# Nanobody variants against an integrase

The target is an integrase from Pseudomonadota.

Target sequence: MVLNEVFGLLKSIGAVRSESEFSKDWLGRSECYLRSLRFVGTEPSISTIAVCASKLQHYGKRMCATHEHEYLGKRFLSLAEQCHAYINSTAEQTWMASL

Starting nanobody, numbered sequentially along its chain: AVQLQASGGGFVQPGGSLRLSCAASGFIDSDDVMGWFRQAPGKEREFVSAIRTSNGDTYYADSVKGRFTISRDNSKNTVYLQMNSLRAEDTATYYCAAGLPFAIYRELFYLYWGQGTQVTVSS

Co-folded model of the target and the binder:
Amino acid sequence: MVLNEVFGLLKSIGAVRSESEFSKDWLGRSECYLRSLRFVGTEPSISTIAVCASKLQHYGKRMCATHEHEYLGKRFLSLAEQCHAYINSTAEQTWMASL
Amino acid sequence: AVQLQASGGGFVQPGGSLRLSCAASGFIDSDDVMGWFRQAPGKEREFVSAIRTSNGDTYYADSVKGRFTISRDNSKNTVYLQMNSLRAEDTATYYCAAGLPFAIYRELFYLYWGQGTQVTVSS
Repeated sequence: MVLNEVFGLLKSIGAVRSESEFSKDWLGRSECYLRSLRFVGTEPSISTIAVCASKLQHYGKRMCATHEHEYLGKRFLSLAEQCHAYINSTAEQTWMASL
Repeated sequence: AVQLQASGGGFVQPGGSLRLSCAASGFIDSDDVMGWFRQAPGKEREFVSAIRTSNGDTYYADSVKGRFTISRDNSKNTVYLQMNSLRAEDTATYYCAAGLPFAIYRELFYLYWGQGTQVTVSS
């Protein structure tokens, strides 16, 4: 799941300290959001993925504006692209199933 | 681009006080942090204090808690560091910085830096 990769990066660089912090600060959801998804066996909502992608793009672009942070900025932007790919694939499954 | 101007450094006796100012020009994102780092000769730059522009939350290194106070004016483009009960080990160049909302203690995420102001605490 793309959110696991985002969390892994953010934790490794110290941008979040826990999955609860990631859920609140990066997904705009409750502290339990990701645990609840695993317990129920459901996937994150498209809106949640979109919020995460928007933040990755926003901060990634700002980091790319400086040479010192460009490498990390590009990693943020790459993860945002993966979030957008997930959104598009999910949307295609929906409308293609109606053909 | 954001430019940061740090001022207010000087020479002071132990136990004295100084007030540093950091004026920002240009755009500061409403959720960014502004903060202070310091570097003594021969040492690595270290975190001193930060304030979150969106809600005013403050953060301090353990070595300065209770002695230093970070604050912000109503314009939200200037932050201050009130340094009380100064000690010889507080001698350093103090740098103002602005960074991403998750920066706080982590120098890596501060994107804009001022030129620094010297603080010297000596008897």

Every structure described here, and every rise, fall or lack of change in binding, is computed rather than measured.

## 1. p.Phe102Thr

In the binder's CDR3 loop, Phe102 lies against target Ala15, Trp26, Tyr59 and Phe76. What happens with threonine instead?

Prediction: The variant is predicted to bind more tightly and becomes the parent, the design on which further changes are made. Thr102 touches only Tyr59, and binder Asp31 loses its hydrogen bond to that residue. However, binder Leu108 now reaches target Ile13 and Leu72, and binder Phe109 reaches target Ala15. The smaller side chain may let this loop settle closer.

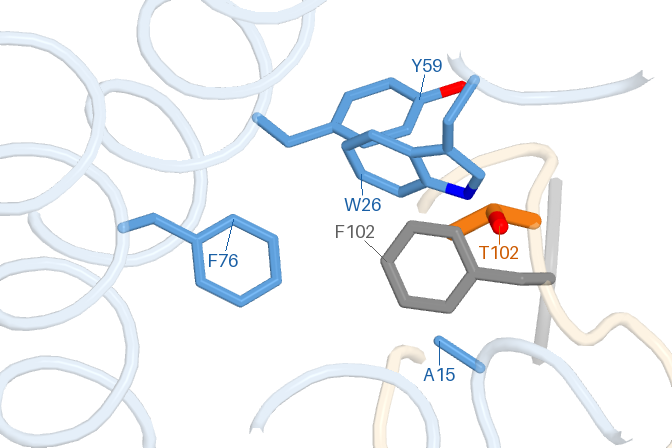
p.Phe102Thr, with the old side chain gray, the new one orange, and target Ala15, Trp26, Tyr59 and Phe76 blue. These views use one predicted model apiece and draw its polar contacts as dashes; the description keeps to bonds found in a majority of the models.

## 2. p.Pro101Tyr

CDR3 Pro101 rests on target Tyr59. How does tyrosine compare?

Prediction: Computed binding goes down, so proline stays. Despite its size, Tyr101 only grazes Tyr59, suggesting that proline's compact ring fits better.

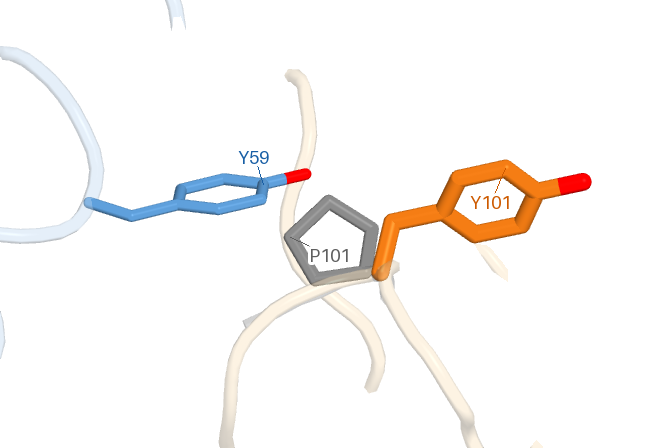
p.Pro101Tyr beside target Tyr59.

## 3. p.Asp29Arg

In the binder's CDR1, Asp29 forms a salt bridge with target Arg62. What does reversing its charge do?

Prediction: The change is predicted to destabilize the complex and is dropped. Arg29 lies against Arg62, and repulsion between their positive charges probably outweighs a new hydrogen bond from binder Asp31 to target His58.

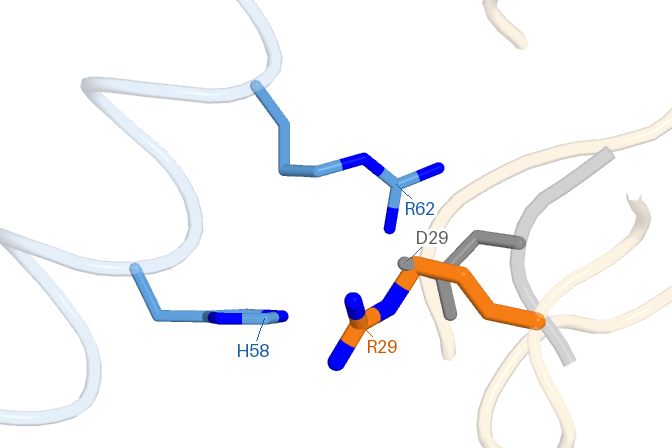
p.Asp29Arg with target His58 and Arg62.

## 4. p.Asp29Leu/p.Arg106Asn

Binder Asp29 pairs with target Arg62, while CDR3 Arg106 brushes target Ile13 and Gly14. What if they become leucine and asparagine?

Prediction: Computed binding holds roughly steady, and the parent stays. Leu29 contacts Arg62 without a salt bridge, while Asn106 hydrogen-bonds to the backbone of Ile13 and Gly14. A loss and a gain may cancel, but neither change is tested alone.

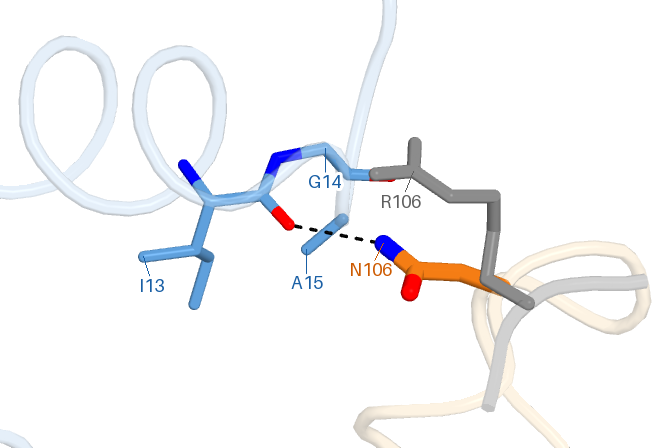
p.Arg106Asn near target Ile13, Gly14 and Ala15.

## 5. p.Arg106Tyr

What if binder Arg106, in light contact with target Ile13 and Gly14, becomes tyrosine?

Prediction: The variant is predicted to bind far more weakly and is set aside. Its placement on the target is too uncertain to assign contacts. A rigid ring may fit poorly beside this target loop.

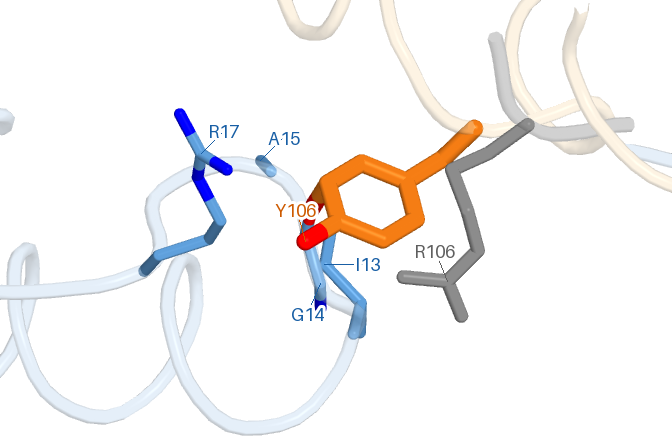
p.Arg106Tyr with target Ile13, Gly14, Ala15 and Arg17.

## 6. p.Ala103Gly

CDR3 Ala103 just reaches target Gly14 and Ala15. What follows from removing its methyl group?

Prediction: This is predicted to boost binding greatly, giving a new parent. Gly103 forms a backbone-to-backbone hydrogen bond with Ala15, and binder Thr102 now touches and hydrogen-bonds to target Trp26. Glycine's small size and flexibility probably permit a closer approach. In exchange, binder Leu108 leaves target Ile13, and binder Phe109 leaves target Met63 and Phe76.

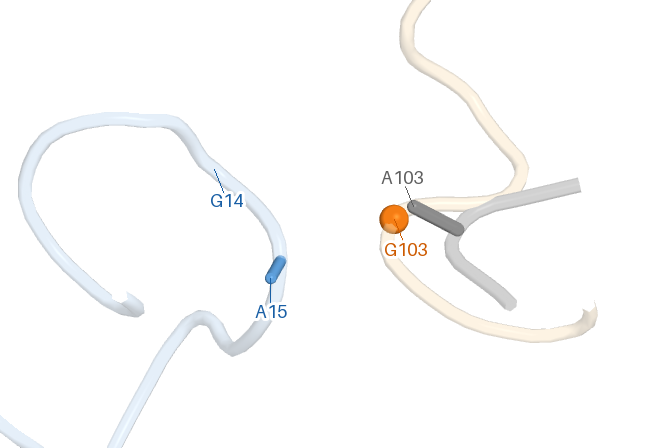
p.Ala103Gly next to target Gly14 and Ala15.

## 7. p.Pro101Met

Binder Pro101 sits against target Tyr59. How does flexible methionine fare there?

Prediction: Computed binding goes down sharply, and proline is retained. No reliable model of the complex emerges. Proline may hold the loop in a shape that methionine cannot maintain.

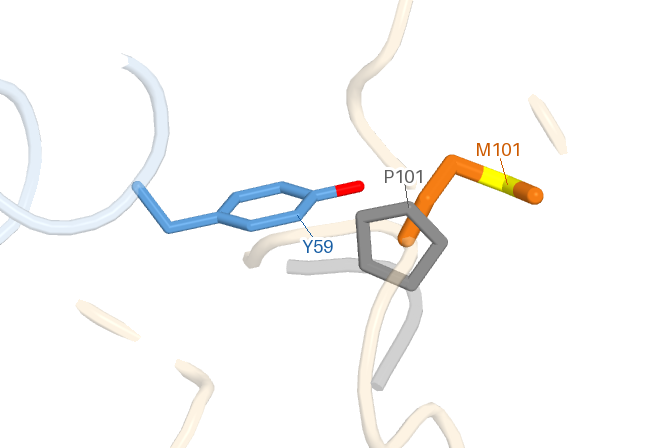
p.Pro101Met beside target Tyr59.

## 8. p.Arg106His

In the current parent, binder Arg106 hydrogen-bonds to the backbone of target Ile13 and touches target Gly14. What does histidine do here?

Prediction: It is predicted to diminish binding greatly, so arginine stays. His106 only skims both residues, perhaps because its ring cannot present a hydrogen-bond donor at a suitable angle. Binder Thr102 also loses its bond to the backbone of target Ala15.

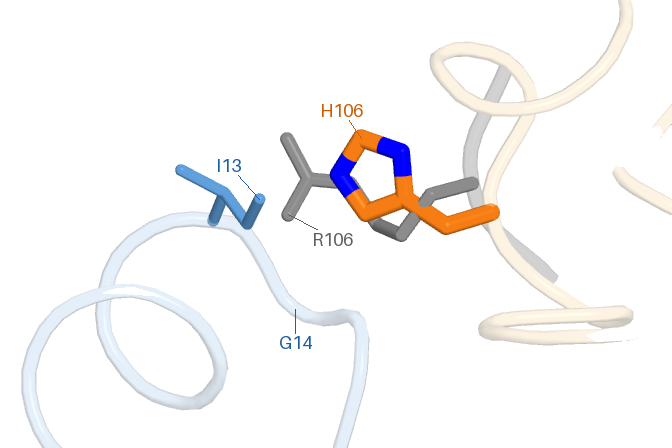
p.Arg106His with target Ile13 and Gly14.

## 9. p.Leu108Gln

CDR3 Leu108 touches target Leu72, and its backbone hydrogen-bonds to target His69. What is the effect of polar glutamine?

Prediction: Computed binding is essentially unchanged, and the parent stays. Gln108 keeps both contacts and adds a hydrogen bond to the backbone of target Ile13. Binder Tyr105, Phe109 and Tyr110 gain contacts too, so the contacts alone do not explain the flat result.

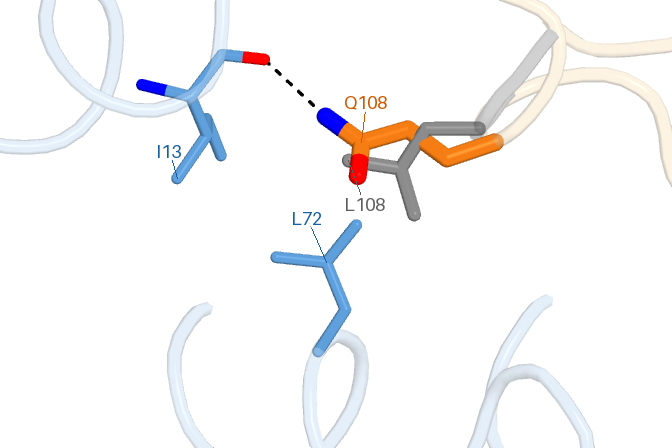
p.Leu108Gln near target Ile13 and Leu72.

## 10. p.Asp29Gln

Binder Asp29 lies against target Arg62 in a salt bridge. What happens with neutral glutamine?

Prediction: The variant is predicted to bind more weakly and is not kept. Gln29 touches and hydrogen-bonds to Arg62, probably an incomplete replacement for the charge pair. Hydrogen bonds from binder Thr102 to target Trp26 and from binder Gly103 to target Ala15 also disappear.

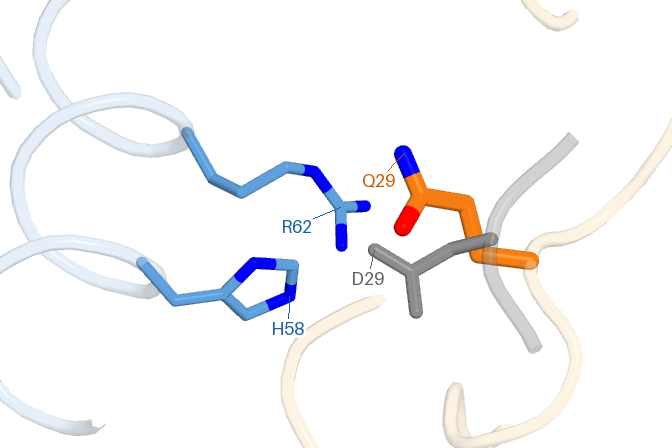
p.Asp29Gln with target His58 and Arg62.

## 11. p.Leu108Met

Binder Leu108 meets target Leu72 and bonds through its backbone to target His69. Does methionine alter anything?

Prediction: Predicted binding stays about level, and leucine remains. Met108 loses Leu72 but keeps the His69 bond, suggesting that the backbone matters more here than the side chain.

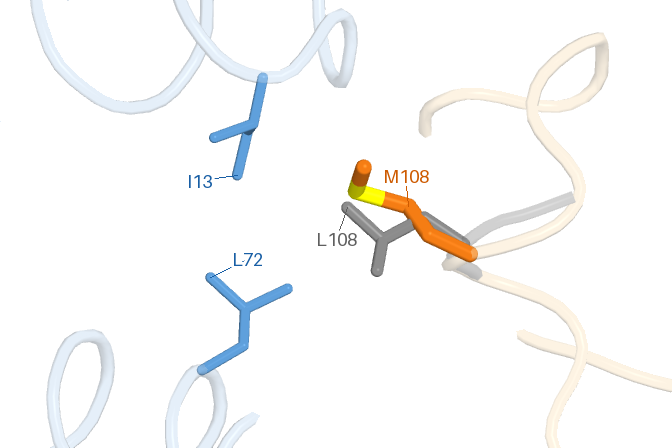
p.Leu108Met near target Ile13 and Leu72.

## 12. p.Gly103Phe/p.Phe109Val

Binder Gly103 shares a backbone hydrogen bond with target Ala15, and CDR3 Phe109 covers target Ile13 and Ala15. What if the first grows and the second shrinks?

Prediction: Together they are predicted to destabilize the complex severely, and both are discarded. The binder cannot be placed with confidence. Crowding at 103, lost hydrophobic contact at 109, or both could be responsible.

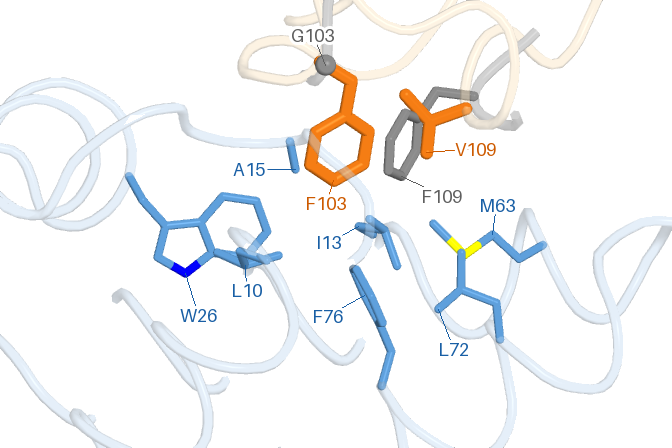
p.Gly103Phe/p.Phe109Val among target residues including Ile13, Ala15, Trp26 and Leu72.

## 13. p.Pro101Leu

How does branched leucine compare with binder Pro101, which contacts target Tyr59?

Prediction: The leucine variant is predicted to bind much more weakly, leaving the parent in place. Its contacts are uncertain, but alongside tyrosine and methionine it suggests that proline's geometry counts for more than hydrophobicity.

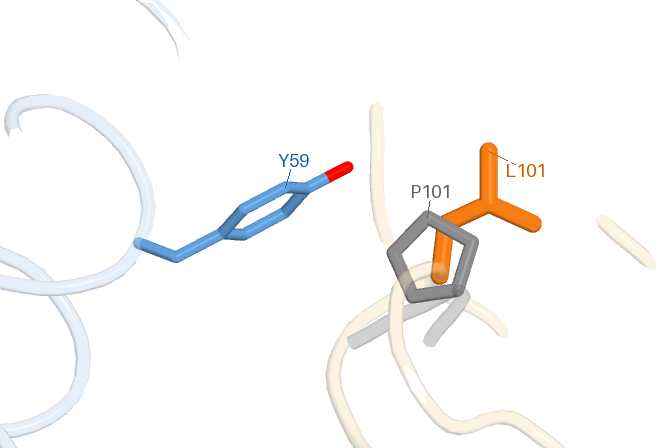
p.Pro101Leu beside target Tyr59.

## 14. p.Thr102Trp

Binder Thr102 touches target Trp26 and Tyr59 and hydrogen-bonds to Trp26 and the target backbone at Ala15. What does tryptophan do in its place?

Prediction: Computed binding goes down steeply, so threonine stays. Trp102 contacts all three residues plus target Phe76, but makes neither hydrogen bond. Binder Gly103 loses its bond to Ala15, while binder Leu100 and Leu108 leave target Arg62 and Leu72, respectively. The double ring may be bulky enough to displace the loop.

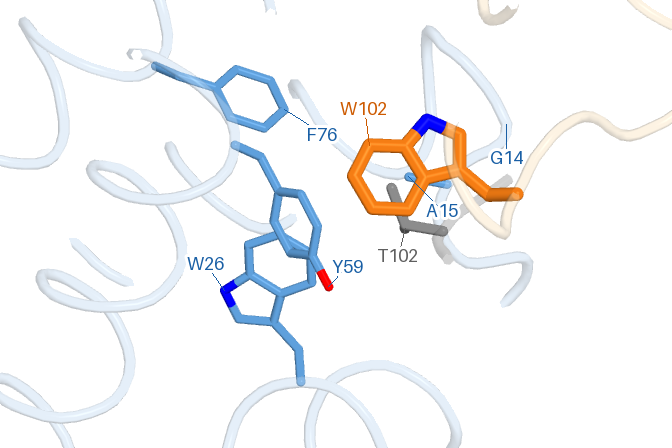
p.Thr102Trp with target Ala15, Trp26, Tyr59 and Phe76.

## 15. p.Leu111Asn

CDR3 Leu111 rests against target Arg62 and His69. How does asparagine fare?

Prediction: The change is predicted to diminish binding greatly and is dropped. No dependable bound arrangement is found. Leucine probably covers nonpolar parts of those target side chains, a role poorly suited to an amide.

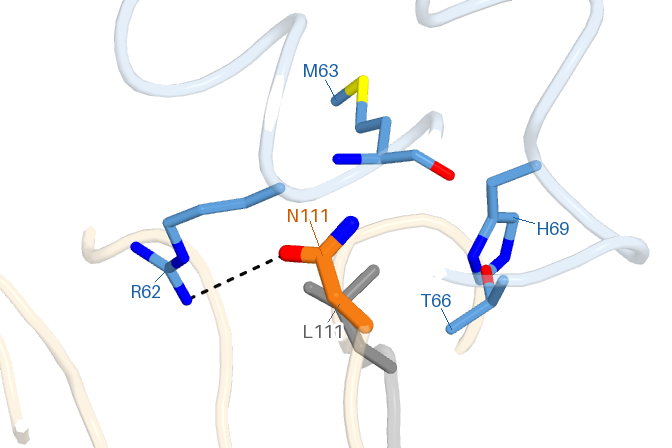
p.Leu111Asn near target Arg62, Met63, Thr66 and His69.

## 16. p.Arg52Glu

Arg52, in the binder's CDR2, has no consistent contact with the target. What happens when it becomes acidic?

Prediction: Glutamate is predicted to destabilize the complex strongly, so arginine remains. Glu52 has no consistent contact either, yet binder Thr102 and Gly103 lose their hydrogen bonds to target Trp26 and Ala15, respectively. Direct contacts offer no explanation; Arg52 may help support CDR3.

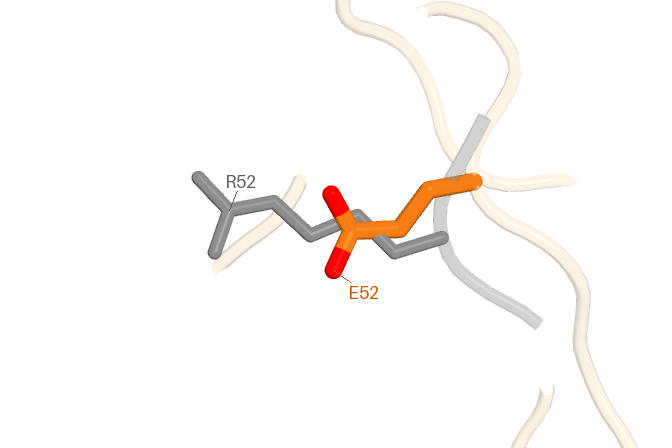
p.Arg52Glu, with no target residue close enough to be drawn.

## 17. p.Arg106Trp

Binder Arg106 bonds to the backbone of target Ile13 and lies against target Gly14. What if it becomes tryptophan?

Prediction: Computed binding goes far down, and the parent is kept. The modelled placement is unreliable, but the result echoes tyrosine and histidine: rings seem ill suited to this position.

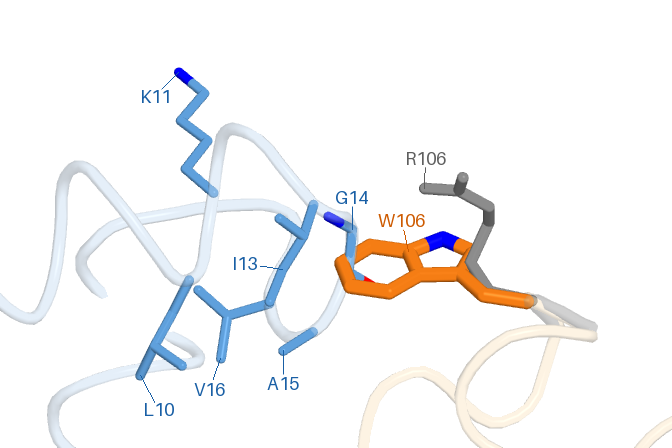
The p.Arg106Trp variant laid onto the parent's pose, with target residues including Ile13, Gly14 and Ala15.

## 18. p.Asp29Tyr/p.Thr102Phe

Binder Asp29 forms a salt bridge with target Arg62, while binder Thr102 hydrogen-bonds to target Ala15 and Trp26 and touches target Tyr59. What if both become aromatic?

Prediction: The pair is predicted to stabilize the complex and is carried forward. Tyr29 lies against target His58 and Arg62, and Phe102, the starting residue, against Ala15, Trp26 and Tyr59. Aromatic packing may outweigh the lost polar interactions, including binder Gly103's bond to Ala15. Neither change can be credited alone.

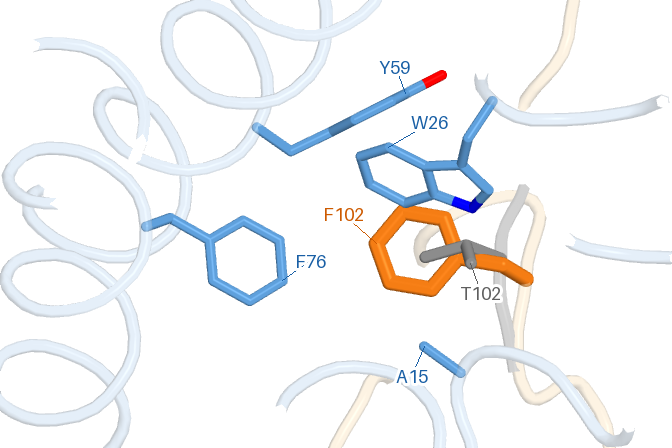
p.Thr102Phe with target Ala15, Trp26, Tyr59 and Phe76.

## What does this target want from a binder?

The best design overall is variant 18, which differs from the start by p.Asp29Tyr/p.Ala103Gly and is predicted to bind far more tightly, with a confidently modelled interface.

Its sequence: AVQLQASGGGFVQPGGSLRLSCAASGFIYSDDVMGWFRQAPGKEREFVSAIRTSNGDTYYADSVKGRFTISRDNSKNTVYLQMNSLRAEDTATYYCAAGLPFGIYRELFYLYWGQGTQVTVSS

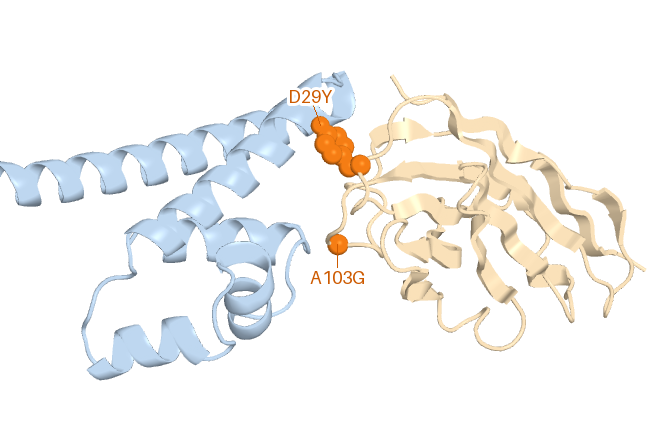
The final complex, with the target pale blue, the binder pale orange and the side chains that differ from the start as orange spheres.

The predictions favor a largely hydrophobic CDR3. Binder Leu100, Pro101 and Phe102 gather around target Tyr59, binder Phe109 covers the target from Ile13 to Ala15, and binder Leu111 rests on target Arg62 and His69. Polar links complete the interface: binder Asp32 to target Arg62, binder Arg106 to the target backbone at Ile13, and the backbone of binder Leu108 to target His69.

Within the binder, they favor proline at 101, glycine at 103, leucine at 111 and arginine at 52 and 106. Position 102 takes threonine or phenylalanine depending on the other changes, and 108 tolerates leucine, glutamine or methionine. At 29, they favor aspartate over arginine or glutamine, and tyrosine when paired with Phe102. They disfavor rings at 106, tryptophan at 102, asparagine at 111, glutamate at 52, and Phe103 combined with Val109.